# Designing a minibinder against a bacterial DUF2383 domain protein

The target is a DUF2383 domain-containing protein from an unclassified bacterium. The sequence used here may be just one domain of it.

Target sequence: MAPQHSTSADDALHEQRILGRLLSLYEEQHGVYRQVLDLSHRQGETVRNGGTMSQVRRILEEKKRCLDLVARLELTERDAKQAWERGRAGWSVAGKARLHRTLAEVTDLIEEVLACEEQNDLELIARTQVV

The binder is a helical miniprotein of 72 residues.

Starting binder: MSEEEREIEEIAEKLAERGGPRLAEIFLRIEEESSSETLKFYLRAIIALGLESGDLARIRAAIEYFLERVER

This is the structural model for those sequences.
Amino acid sequence: MAPQHSTSADDALHEQRILGRLLSLYEEQHGVYRQVLDLSHRQGETVRNGGTMSQVRRILEEKKRCLDLVARLELTERDAKQAWERGRAGWSVAGKARLHRTLAEVTDLIEEVLACEEQNDLELIARTQVV
Amino acid sequence: MSEEEREIEEIAEKLAERGGPRLAEIFLRIEEESSSETLKFYLRAIIALGLESGDLARIRAAIEYFLERVER
Repeated sequence: MAPQHSTSADDALHEQRILGRLLSLYEEQHGVYRQVLDLSHRQGETVRNGGTMSQVRRILEEKKRCLDLVARLELTERDAKQAWERGRAGWSVAGKARLHRTLAEVTDLIEEVLACEEQNDLELIARTQVV
Repeated sequence: MSEEEREIEEIAEKLAERGGPRLAEIFLRIEEESSSETLKFYLRAIIALGLESGDLARIRAAIEYFLERVER
């Protein structure tokens, strides 16, 4: 029965390492989804301004590259995700709340992208009715 | 097994564990019946984020939303 260094400091450092990797991952995903949303807005503007299908196609390819990047990011921190799940019962309330807010922000952004893309699809269909 | 198929199976397993087997079955149905790779990508992303946060209500809302798009 010999207390060592504060286990609270060791727990906080461990949590900080795992949480920091996950927050960094999802903040990067947020940035990529922000870019997707911007591209989706540009697509809509291009169509409404009479832009060419070549211009639209370029935007679609940029979006595809963004989604490919998100997919790759999901794989880079697989170990951190597993470690977070294994220790879930022991993480701080503040740490869980921080991760939850970041995950919700990414989800909110994806839902904004979906809404914009649904409108874009309707506008593209209307534009192609000339055939 | 492809990387995508592995991801889908992992999500279905977690959905069954956390939200029940019917939730997983609906997810798998959307994955098999939807022709939109973009819709499926976004659905998997939203579910993965919800599983990480433990937000089952948001997962269920997303699955319901996408199911409506698949059903005609």

The site lies on the target's helices. It includes a nonpolar stretch running from Leu103 through Ile110 to Leu114, with Tyr26, Tyr33 and Leu67 nearby and the acidic Asp108, Glu111, Glu117 and Glu118 alongside. The binder meets it mainly with helices 3 and 4.

All structures and outcomes here are computed, and none has been tested experimentally. Each step changes the parent, meaning the best design so far, and is compared with it.

## Helix 3 and the flanking charges

Step 1 is Arg18Tyr + Ile46Ser. The binder's Arg18 forms a salt bridge with target Glu85, and Ile46 rests on target Thr107 and Ile110. Modelling suggests much poorer binding. Tyr18 finds no lasting partner and Ser46 only grazes Ile110, so lost charge pairing and lost nonpolar packing may both contribute.

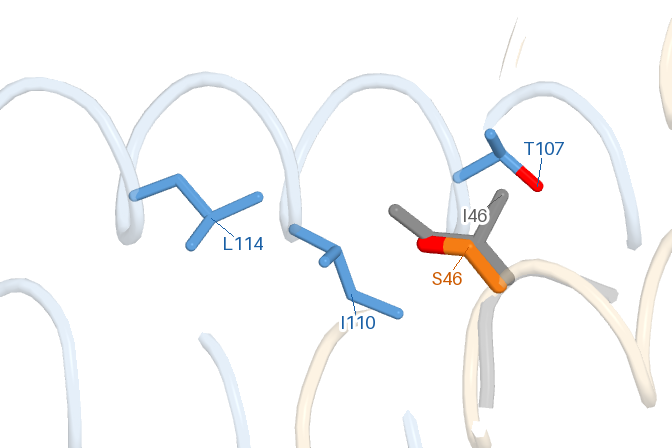
Ile46Ser near Thr107, Ile110 and Leu114, with the old side chain gray, the new one orange and target residues blue. Only one of the repeated predictions is pictured each time, with dashes for its possible hydrogen bonds; the text goes by what most predictions agree on, which may be fewer bonds.

Step 2 is Leu39Val + Arg58Gln. Leu39 just reaches target Leu114, while Arg58 lies against target Thr107 and pairs with Asp108 and Glu111. The binder is predicted to lose affinity. Val39 stays marginal, neutral Gln58 forms no salt bridges, and the binder's Phe41 and Tyr42 shed some packing. The cost could come from either change.

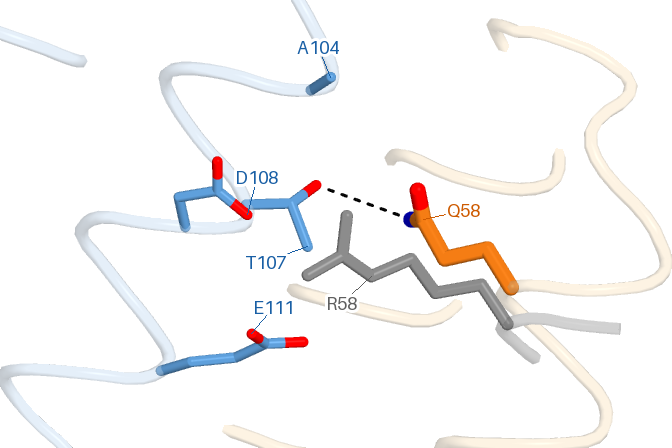
Arg58Gln beside target Ala104, Thr107, Asp108 and Glu111.

Step 3 is Leu49Glu + Phe66Ile. Leu49 sits among target Tyr26, Leu103, Val106 and Thr107, and Phe66 covers target Leu114. Predicted association is strongly disfavored relative to the parent. Ile66 still meets Leu114. Glu49 hydrogen-bonds to Thr107 but puts a negative charge in largely nonpolar surroundings near target Glu74, a plausible penalty.

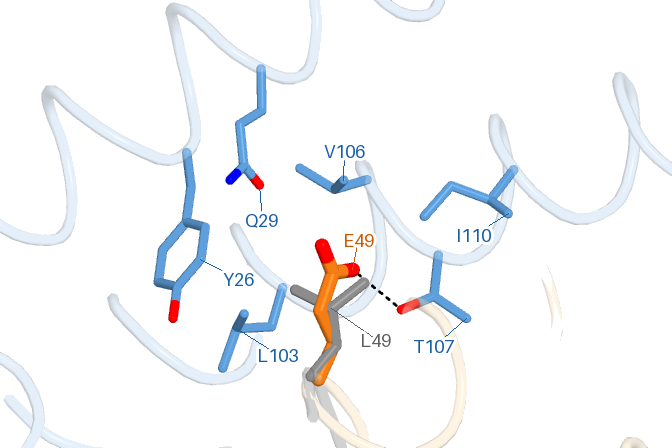
Leu49Glu among target Tyr26, Leu103, Val106 and Thr107.

Step 4 is Ala45Trp + Ile46Gln. Ala45 lightly touches target Tyr33 and Ile110, next to Ile46 on Thr107 and Ile110. The pair severely compromises predicted affinity. The binder adopts a different pose, with Trp45 only brushing Tyr33 and Gln46 only brushing Ile110. The large ring may not fit the original arrangement.

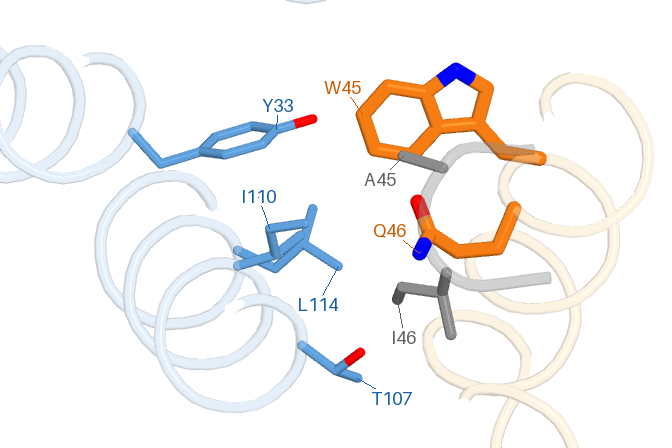
Ala45Trp + Ile46Gln near target Tyr33, Thr107, Ile110 and Leu114.

Step 5, Leu49Val + Arg58Tyr, replaces the leucine beside target Leu103 and the arginine paired with Asp108 and Glu111. The calculation suggests far weaker binding. No reliable pose emerges, so contacts cannot explain the result.

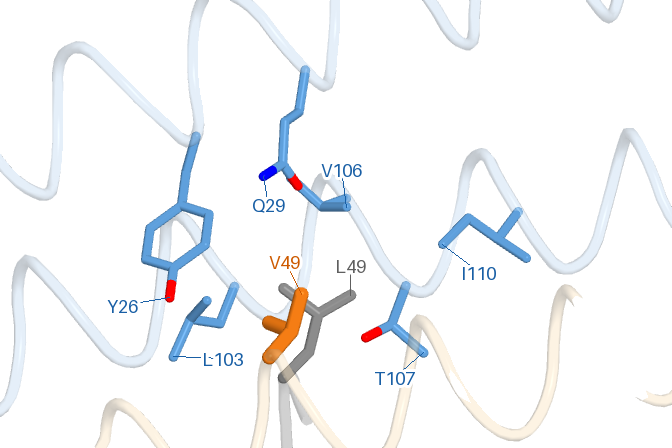
Leu49Val with target Tyr26, Leu103, Val106 and Thr107.

## The end of helix 3

Step 6 is Glu52Pro + Arg58Ser. Glu52 leans on target Tyr26 and Leu103 and makes a backbone hydrogen bond to Arg88, while Arg58 holds its two salt bridges. Affinity is expected to fall below the parent's. Pro52 keeps only the backbone bond, Ser58 has no steady partner, and the binder's Ser53 leaves Leu103. This whole end probably sits less snugly.

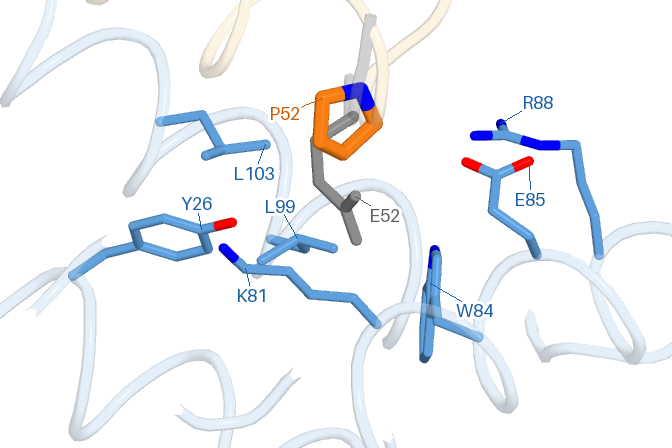
Glu52Pro near target Tyr26, Arg88 and Leu103.

Step 7, Ile46Gln + Glu52Tyr, alters the contact with target Thr107 and Ile110 and the one with Tyr26 and Leu103. Association is computed to be less favorable. Tyr52 adds packing on target Lys81 and Glu85, while Gln46 keeps Ile110 but loses Thr107. Extra contacts at the edge may not repay a polar residue in the middle.

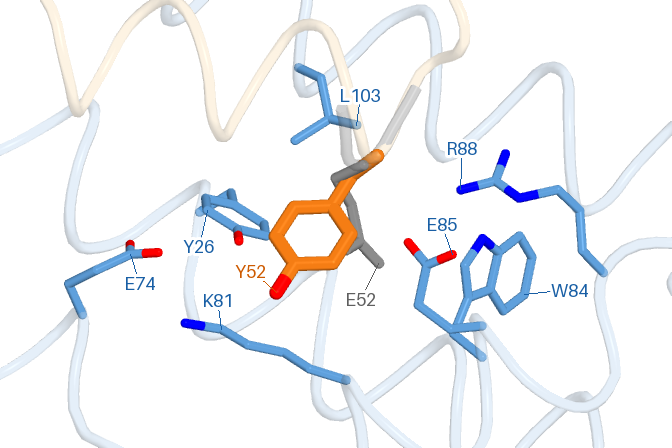
Glu52Tyr among target Tyr26, Lys81, Glu85, Arg88 and Leu103.

Step 8 is Ile30Val + Leu49Asn. Ile30, in helix 2, has no regular target contact, and Leu49 touches Tyr26, Leu103, Val106 and Thr107. The changes boost predicted affinity, and this design becomes the parent. Val30 also stays off the target. Asn49 retains Leu103 and hydrogen-bonds to Thr107, and the binder's Tyr65 gains packing on Glu118. A neutral amide may satisfy the threonine hydroxyl without the charge that Glu49 brought, though Val30 could help indirectly.

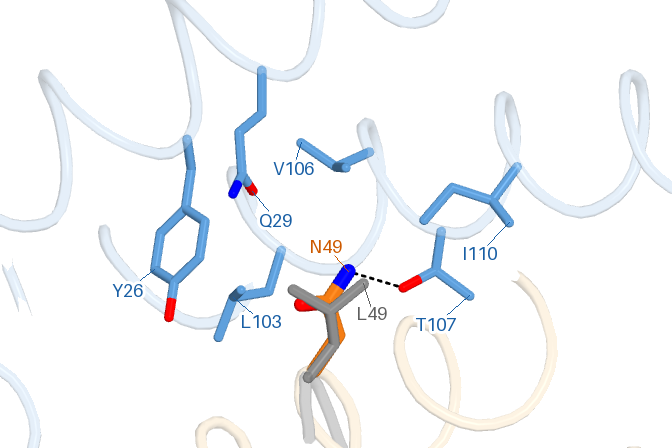
Leu49Asn beside target Tyr26, Leu103, Val106 and Thr107.

## The aromatic pair and the rim around His100

Step 9 is Tyr42Met + Leu51Ser. Tyr42 nestles among target Tyr33, Leu67, Ile110, Val113, Leu114 and Glu117, hydrogen-bonding to the last. Leu51 makes a backbone hydrogen bond to target Arg88. Modelling points to poorer binding. Met42 keeps the nonpolar neighbors but loses Glu117, and Ser51 scarcely reaches Arg88. A flexible chain may fill this pocket less well than a ring.

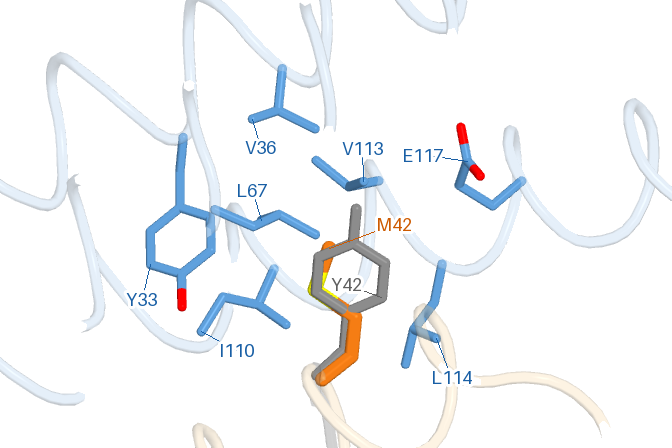
Tyr42Met among target Tyr33, Leu67, Ile110, Val113, Leu114 and Glu117.

Step 10 is Phe41Val + Tyr42His. Phe41 lies on target Leu67 and Val70, beside Tyr42 in its pocket. The binder shows a large predicted loss in affinity. Val41 falls out of contact, and His42 misses Tyr33 and Glu117. Shrinking both residues probably leaves this nonpolar surface poorly covered.

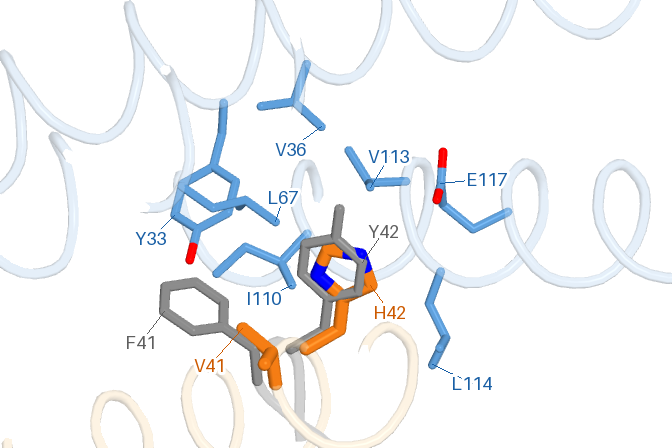
Phe41Val + Tyr42His near target Tyr33, Leu67, Ile110 and Glu117.

Step 11 is Leu51Trp + Ser53Arg. Leu51 has its backbone bond to target Arg88, and Ser53 touches target His100 and Leu103. The model disfavors association relative to the parent. Arg53 adds Ala104 and the binder's Glu52 finds new partners, but Trp51 holds nothing and Arg18 loses its bridge to Glu85. The bulkier residues seem to rearrange the rim without improving it.

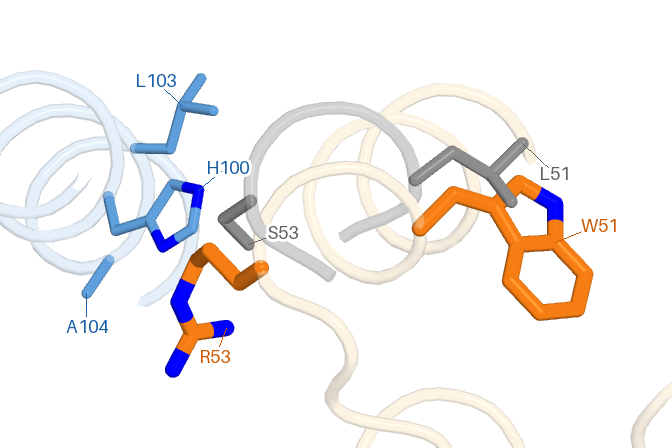
Leu51Trp + Ser53Arg near target His100, Leu103 and Ala104.

Step 12 is Phe41Trp + Ala45Gln. Phe41 covers target Leu67 and Val70, and Ala45 skims Tyr33 and Ile110. The changes spare predicted affinity, and the parent stays. Both new residues keep the old partners, which suggests room for a larger ring at 41 and a flexible chain at 45. Tyr42 loses Tyr33 and its hydrogen bond to Glu117 without evident net cost.

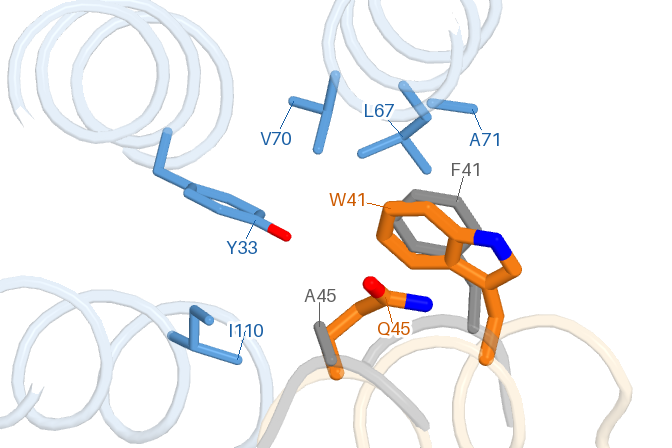
Phe41Trp + Ala45Gln with target Tyr33, Leu67, Val70 and Ile110.

Step 13, Tyr42Phe + Arg58Thr, removes the hydroxyl bonded to target Glu117 and the charge paired with Asp108 and Glu111. The calculation suggests weaker binding. Phe42 keeps every neighbor except Glu117, and Thr58 hardly reaches Thr107. Either loss may matter, although step 12 hints that the hydrogen bond alone is dispensable.

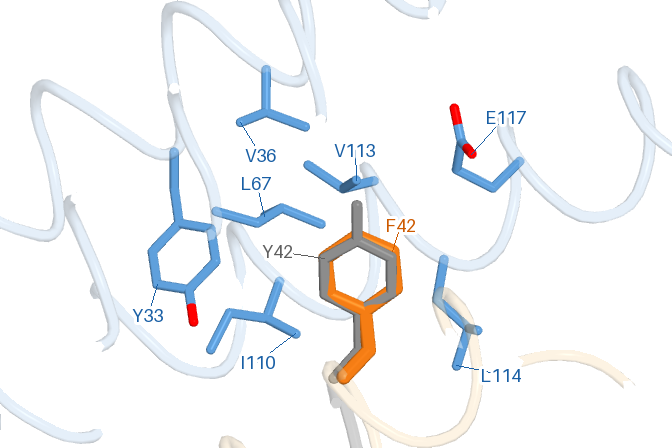
Tyr42Phe among target Tyr33, Leu67, Ile110, Val113, Leu114 and Glu117.

## Helix 4 and the edges of the site

Step 14 is Gly19Ile + Tyr65Lys. Gly19 has no steady target contact, while Tyr65 rests on target Leu114 and Glu118 and hydrogen-bonds to the latter. Predicted affinity is about level with the parent's, and neither change is kept. Neither new residue engages the target, and Arg18 loses its bridge to Glu85, so these outer contacts appear expendable.

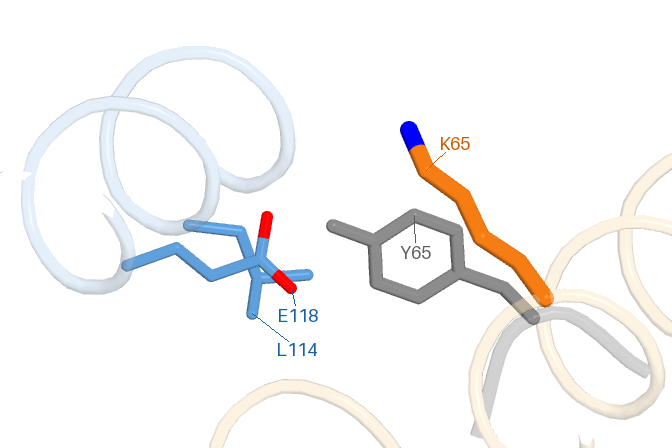
Tyr65Lys beside target Leu114 and Glu118.

Step 15, Phe41Met + Arg58Pro, replaces the ring on target Leu67 and Val70 and the arginine at Asp108 and Glu111. Modelled association is on par with the parent, which is retained. Met41 keeps Leu67, and Pro58 only brushes Thr107 and Glu111. The binder's Asp55 gains a hydrogen bond to target His100, and Arg69 adds packing on Glu118. These may compensate, so the Arg58 salt bridges do not look essential.

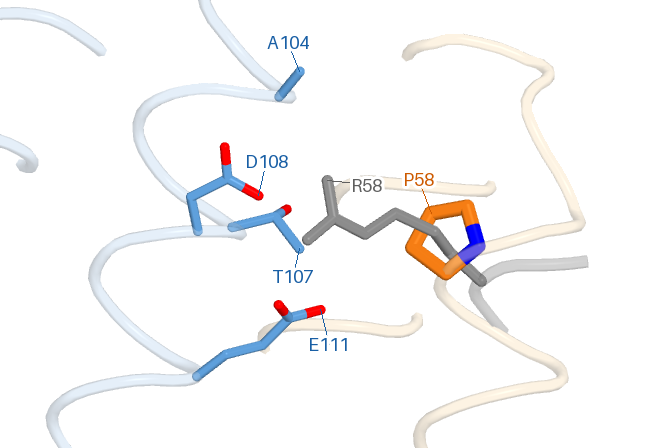
Arg58Pro near target Ala104, Thr107, Asp108 and Glu111.

Step 16 is Ala45Phe + Arg69Glu. Ala45 sits close to target Tyr33 and Ile110, and Arg69 forms a salt bridge with target Glu118. The pair sharply reduces predicted affinity. The pose shifts, Phe45 lands on target Val70, Ala71 and Glu74, and Glu69 faces the like charge of Glu118. Crowding and repulsion are both plausible causes.

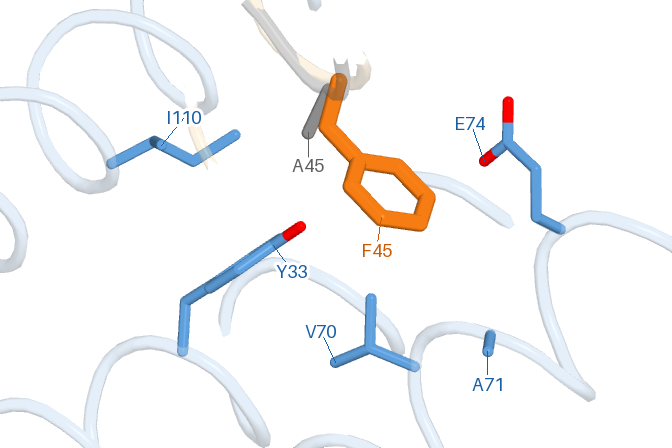
Ala45Phe with target Tyr33, Val70, Ala71, Glu74 and Ile110.

Step 17 is Glu52Gln + Ile59Ala. In the parent, Glu52 touches target Leu103 and makes a backbone bond to Arg88, while Ile59 has no lasting target contact. Modelling suggests better binding, and both changes are kept. Gln52 packs against Tyr26, Lys81 and Leu103 and hydrogen-bonds to the Lys81 backbone. The binder's Lys14 now pairs with Glu85, and Asp55 bonds to His100, while Tyr42 gives up its bond to Glu117. An amide can donate a hydrogen bond where a carboxylate cannot, which may explain the gain, but Ala59, still off the target, could contribute.

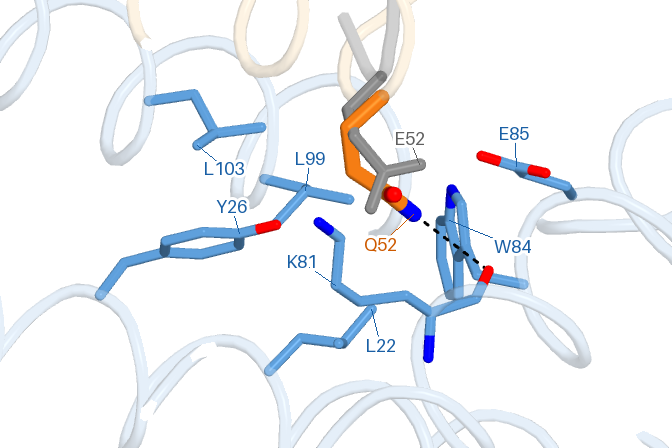
Glu52Gln among target Tyr26, Lys81, Trp84 and Leu103.

## The resulting interface

The best design overall carries Ile30Val + Leu49Asn + Glu52Gln + Ile59Ala. It is predicted to bind better than the starting design, with a confidently modelled interface.

Final binder: MSEEEREIEEIAEKLAERGGPRLAEIFLRVEEESSSETLKFYLRAIIANGLQSGDLARARAAIEYFLERVER

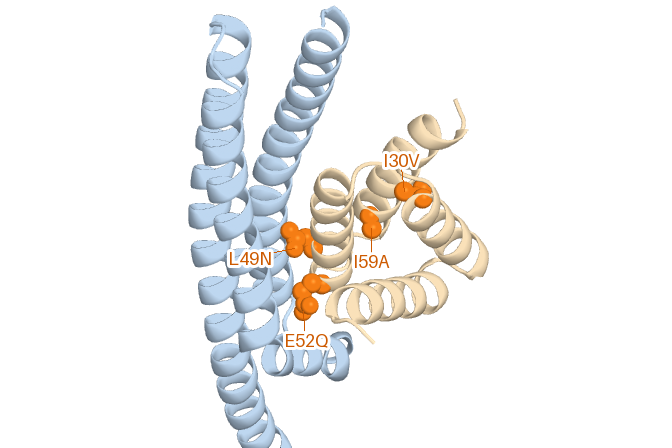
The whole final complex, with the target pale blue, the binder pale orange and side chains that differ from the start shown as orange spheres.

## What this target wants

Every step combines two changes, so preferences at single positions are inferences. The predictions favor a nonpolar center on binder helix 3: Tyr42 in the pocket around target Ile110, Val113 and Leu114, Ile46 on Thr107 and Ile110, and a sizeable nonpolar residue at 41, whether Phe, Trp or Met, on Leu67. Further along, they favor neutral amides, with Asn49 bonding to target Thr107 and Gln52 to the Lys81 backbone.

On helix 4, they favor keeping Phe66 over target Leu114 and arginines at 58 and 69 opposite the acidic residues. Most replacements of Arg58 accompany weaker predicted binding, with proline the exception, while Tyr65 appears replaceable.

The predictions argue against large rings at binder position 45, polar residues at 46, shrinking 41 and 42 together, and negative charge at 49 or 69. They also show no benefit from simply adding bulk at 51 to 53.